# Nanobody design against a DUF4286 family protein

The target was a DUF4286 family protein from unclassified Dysgonomonas.

Target sequence (possibly a single domain): MFIYNTTFHIDDDILDDGLVFLKKVYIPQALVSGELYEARLSFIHHQHEESGSSFSLQFRTQSVEDLNNWAQTDGFILQQKMVELFGNKMTGFNTLLEEIDFYK

Starting nanobody (numbered sequentially, not by an antibody scheme): QVQLVESGGGLVQAGGSLRLSCAASGFTVNDHFMYWYRQAPGKEREWVAAITRYDGSTEYADSVKGRFTISRDNAKNTVYLQMNSLKPEDTAVYYCYVYVDDDYWGQGTQVTVSA

All structures and mutation effects below were predicted by computation, not measured in experiments.

## 1. Ser57Arg

Within the binder, the Ser57Arg change greatly increased its predicted affinity for the target. Ser57, in CDR2, had only grazed target Glu84, whereas arginine hydrogen-bonded to the backbone of Glu84 and Leu85. These lie near the end of a helix, where free carbonyls probably suited a long, positively charged donor. The mutant became the parent sequence.

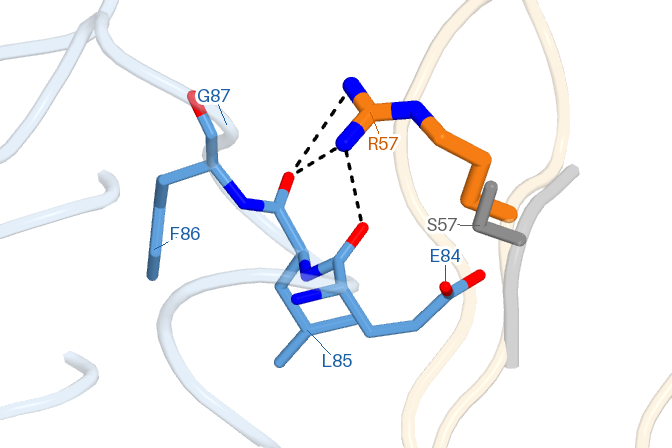
Ser57Arg beside target Glu84, Leu85, Phe86 and Gly87, with the old side chain in gray, the new one in orange and target residues in blue. Throughout, dashed lines are the polar contacts of just the one model drawn; the description keeps to bonds found in a majority of the models.

## 2. Arg53Glu

Predicted binding affinity following Arg53Glu turned out much lower. Arg53, in CDR2, had formed a salt bridge with target Asp17 and a hydrogen bond to the Asp13 backbone. Glutamate lost both and put a negative charge beside Asp17, which likely repelled it. The salt bridge from binder Asp103 to target Lys24 also disappeared.

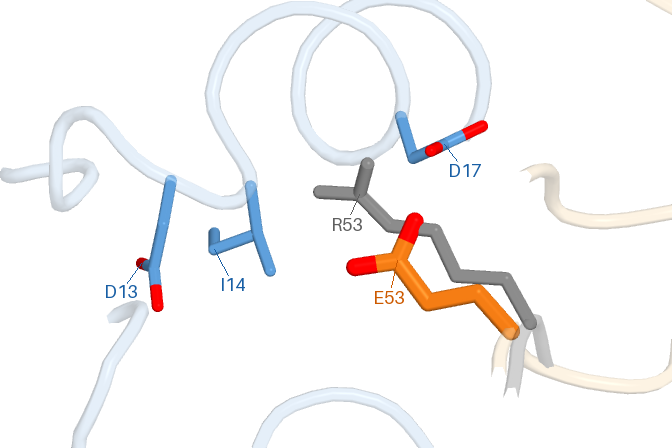
Arg53Glu with target Asp13, Ile14 and Asp17.

## 3. Tyr35Leu

The binder bearing Tyr35Leu outperformed the parent sequence in predicted binding. Both side chains packed against target Val20 from CDR1, but with leucine present, binder Phe33 gained contact with target Val20, Phe21 and Leu85. The smaller residue may have let Phe33 settle into this hydrophobic patch. Although Arg57 lost its backbone hydrogen bonds, Leu35 was carried forward with it.

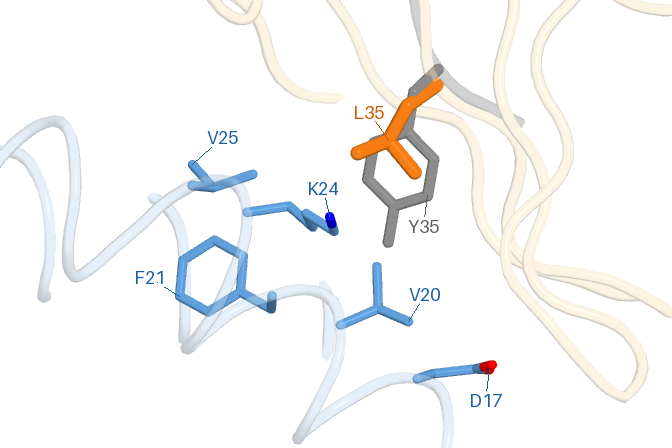
Tyr35Leu with target Asp17, Val20, Phe21, Lys24 and Val25.

## 4. Arg57Gly

Within the binder, the Arg57Gly change sharply decreased its predicted affinity. In the parent sequence, Arg57 now lay against target Leu85; the glycine mutant could not be placed reliably on the target. Since serine had also done poorly here, reach seemed to matter, and glycine may additionally have loosened CDR2.

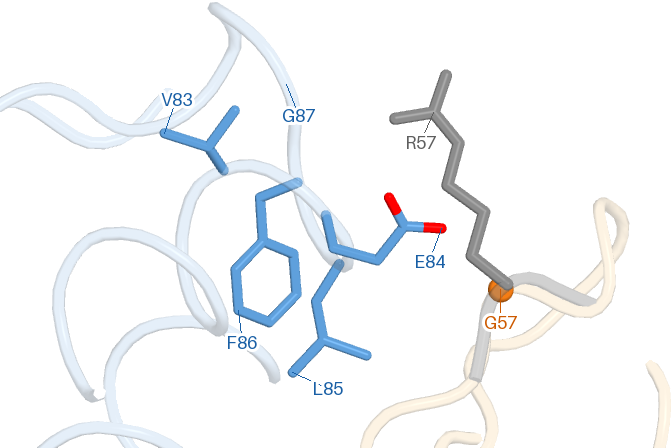
Arg57Gly overlaid on the parent pose, with target Val83, Glu84, Leu85, Phe86 and Gly87.

## 5. Arg53Gln

Predicted affinity after Arg53Gln was essentially unchanged. Glutamine gave up the salt bridge to target Asp17, but packed against that residue and hydrogen-bonded to both it and the Asp13 backbone. A neutral donor apparently served as well as a positive one, where glutamate had not. Arg53 was retained.

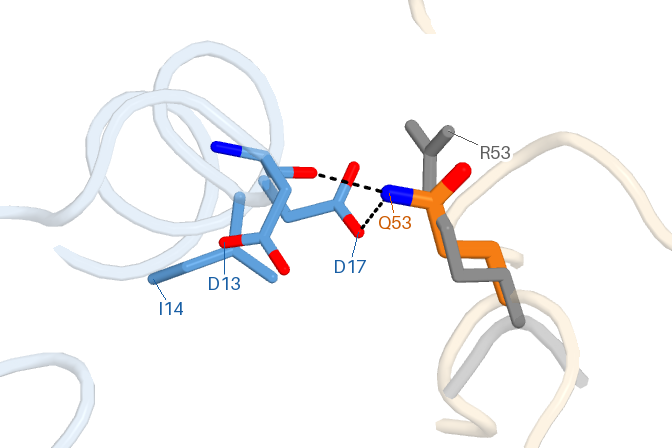
Arg53Gln with target Asp13, Ile14 and Asp17.

## 6. Phe33Ala

The binder bearing Phe33Ala fell far short of the parent sequence in the predictions. The CDR1 ring had contacted target Asp17, Val20, Phe21, Leu85 and Phe86, bridging two helical stretches. Alanine gave no dependable model of the complex, presumably because a methyl group left this largely hydrophobic site unfilled.

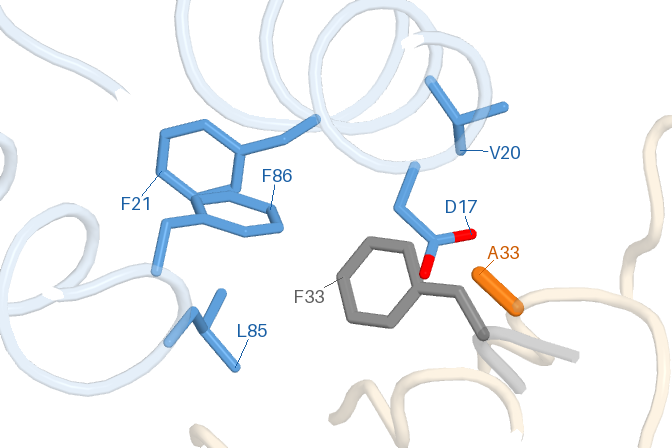
Phe33Ala with target Asp17, Val20, Phe21, Leu85 and Phe86.

## 7. Tyr97Gln

Within the binder, the Tyr97Gln change did not appreciably alter its predicted affinity. Tyr97, in CDR3, had packed on target Val20 and Lys24, which glutamine only brushed. Framework Tyr37 also stopped packing on Lys24. The thinner contacts had no evident cost, suggesting that the ring was dispensable, but the parent sequence was kept.

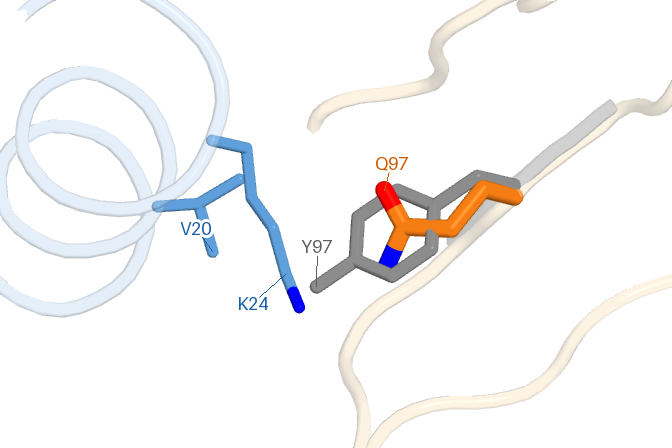
Tyr97Gln with target Val20 and Lys24.

## 8. Phe33Ser

Computed affinity following Phe33Ser turned out much lower, and the binding mode was uncertain. Serine was probably too small and polar to replace a ring lying against target Val20, Phe21, Leu85 and Phe86.

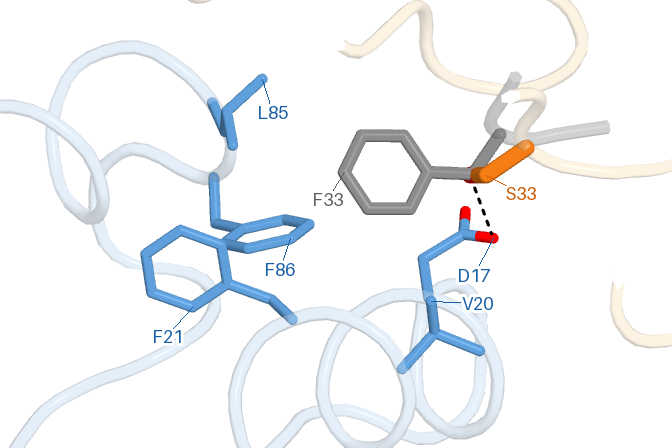
Phe33Ser with target Asp17, Val20, Phe21, Leu85 and Phe86.

## 9. Phe33Thr

The binder bearing Phe33Thr underperformed the parent sequence by a wide predicted margin. Again no reliable pose emerged. Threonine's extra methyl group apparently did little to restore the ring's reach across the target's hydrophobic patch.

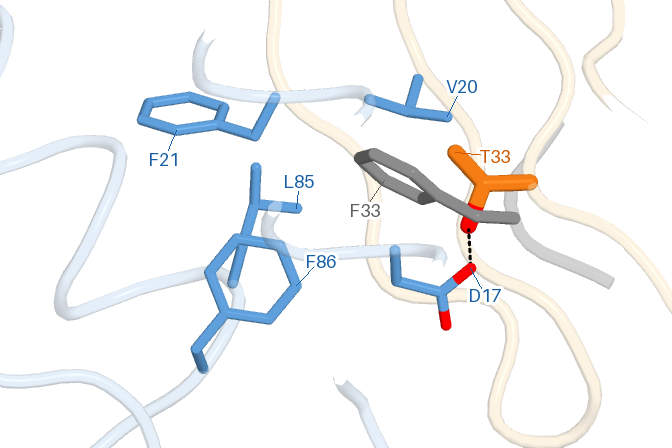
Phe33Thr with target Asp17, Val20, Phe21, Leu85 and Phe86.

## 10. Phe33Val

Within the binder, the Phe33Val change greatly reduced its expected affinity. Valine still contacted target Asp17 and Val20 but no longer reached Phe21, Leu85 or Phe86. Binder Arg53 gained packing on Asp17, while Tyr99 lost its contact with target Asp16. Hydrophobicity alone thus seemed insufficient without the size to span the patch.

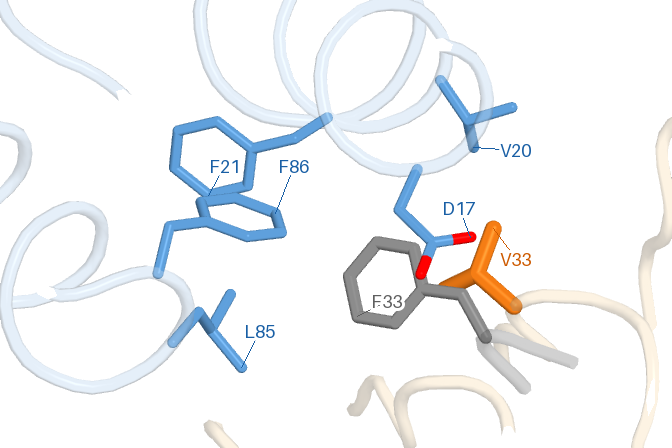
Phe33Val with target Asp17, Val20, Phe21, Leu85 and Phe86.

## 11. Thr58His

Predicted affinity following Thr58His was far lower. Thr58, in CDR2, had made only glancing contact with target Glu84 and Leu85, and the mutant had no trustworthy pose. Such light contacts did not explain the loss, though histidine might have disturbed the segment carrying binder Arg57 and Glu59.

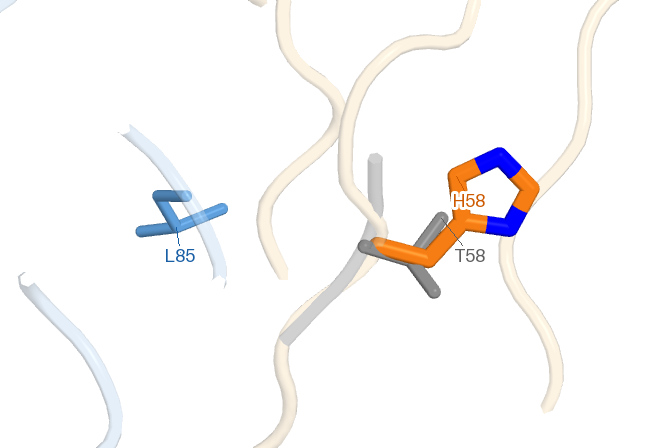
Thr58His overlaid on the parent pose, with target Leu85.

## 12. Leu35Ile

The binder bearing Leu35Ile was predicted to underperform the parent sequence. Leucine had packed on target Val20, whereas isoleucine only skimmed Val20, Lys24 and Val25, and binder Tyr99 lost contact with target Asp16. As the two are isomers, shape was the likely cause, with branching near the backbone fitting less well.

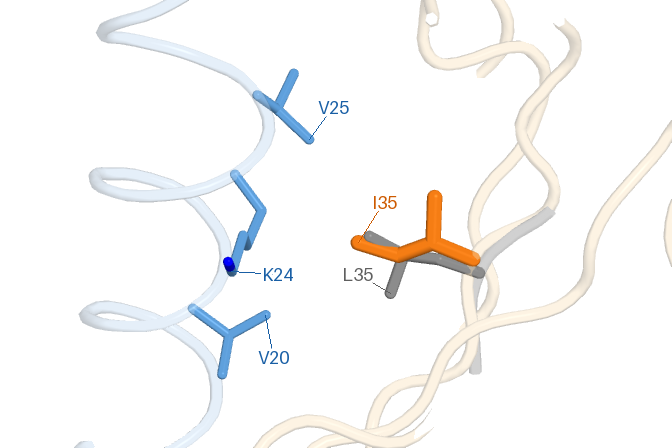
Leu35Ile with target Val20, Lys24 and Val25.

## 13. Phe33Asn

Within the binder, the Phe33Asn change strongly decreased its predicted affinity and left its placement unresolved. An amide could in principle hydrogen-bond to target Asp17, but it was probably too short and polar for the rest of the surface that phenylalanine had covered.

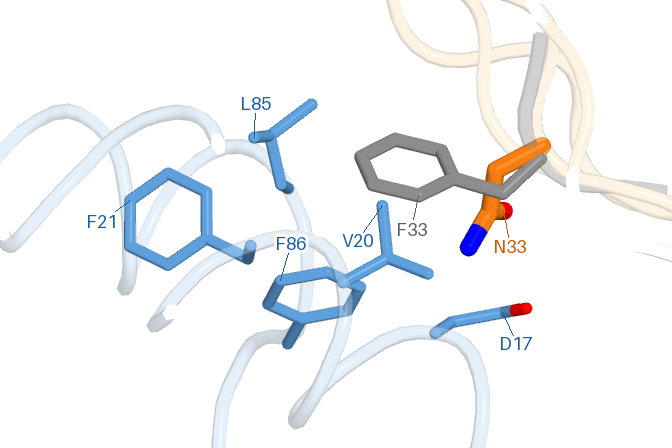
Phe33Asn overlaid on the parent pose, with target Asp17, Val20, Phe21, Leu85 and Phe86.

## 14. Tyr97Gly

Modelled affinity following Tyr97Gly turned out much lower. Glycine kept no stable contact where tyrosine had met target Val20 and Lys24, and the interface rearranged. Binder Phe33 lost target Leu85 and Phe86, and binder Leu35 moved from Val20 to Lys24. Binder Arg53 gained a backbone hydrogen bond to target Asp17, and binder Tyr54 packed on target Ile14. Because glutamine had been tolerated, position 97 probably needed some side chain to support the binding geometry.

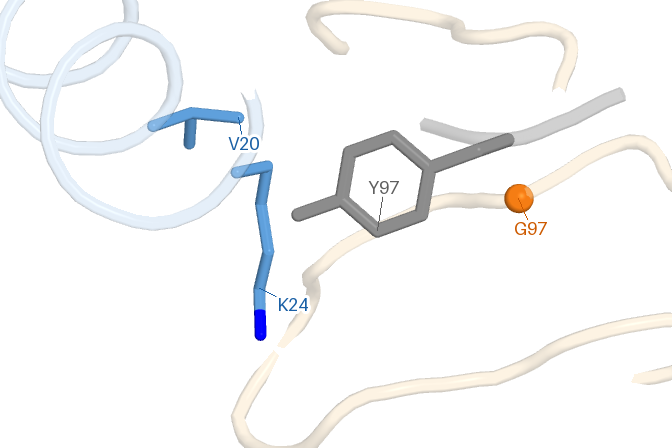
Tyr97Gly with target Val20 and Lys24.

## 15. Tyr99Asp

The binder bearing Tyr99Asp outperformed the parent sequence in predicted affinity. Tyr99, in CDR3, had packed on target Asp16 and Val20; aspartate kept only Val20, which binder Leu35 no longer contacted. These losses did not account for the gain, and no new salt bridge to Asp99 was seen. The mutant became the parent sequence.

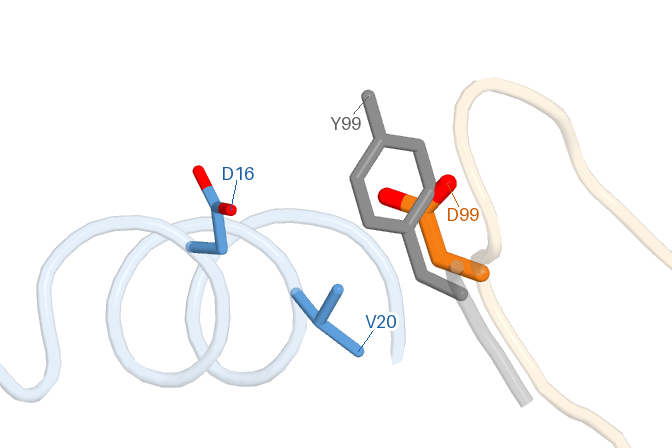
Tyr99Asp with target Asp16 and Val20.

## 16. Ala50Trp

Within the binder, the Ala50Trp change markedly lowered its predicted affinity. Ala50, in CDR2, had scarcely reached target Leu85, while tryptophan packed on Phe21, Val25 and Leu85, and binder Arg57 regained its backbone hydrogen bonds. However, binder Phe33 lost target Phe21 and Phe86, and binder Thr52 lost Leu85. The indole likely crowded out better-placed residues, and Ala50 was retained.

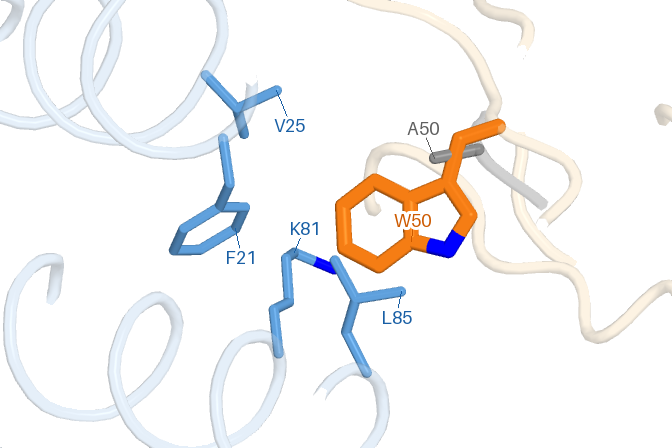
Ala50Trp with target Phe21, Val25, Lys81 and Leu85.

## What the target favored

The best design was Ser57Arg + Tyr35Leu + Tyr99Asp, with a confidently modelled interface and far better predicted binding than the starting nanobody.

Final sequence: QVQLVESGGGLVQAGGSLRLSCAASGFTVNDHFMLWYRQAPGKEREWVAAITRYDGRTEYADSVKGRFTISRDNAKNTVYLQMNSLKPEDTAVYYCYVDVDDDYWGQGTQVTVSA

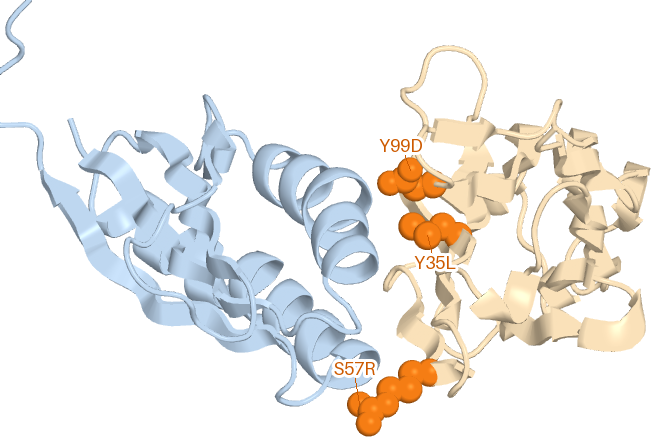
The final complex, with the target in pale blue, the binder in pale orange and the mutated side chains as orange spheres.

The predictions favored a large hydrophobic ring at binder position 33, covering target Val20, Phe21, Leu85 and Phe86. Around it they preferred leucine at 35, alanine at 50, a long arginine at 57 against Leu85, and threonine at 58. Position 53 suited a hydrogen-bond donor facing target Asp17, either arginine or glutamine. Position 97 accepted tyrosine or glutamine, and aspartate was preferred to tyrosine at 99 for unclear reasons.

The modelled interface also held target Lys24 through binder Tyr37 and Asp103, and target Lys81 through binder Trp47, Glu59, Tyr60 and Asp62, although these positions were never mutated.

The predictions argued against smaller residues at 33, negative charge at 53, glycine at 57 or 97, isoleucine at 35 and histidine at 58. They also disfavored bulk at 50, where new contacts came at the expense of Phe33's packing.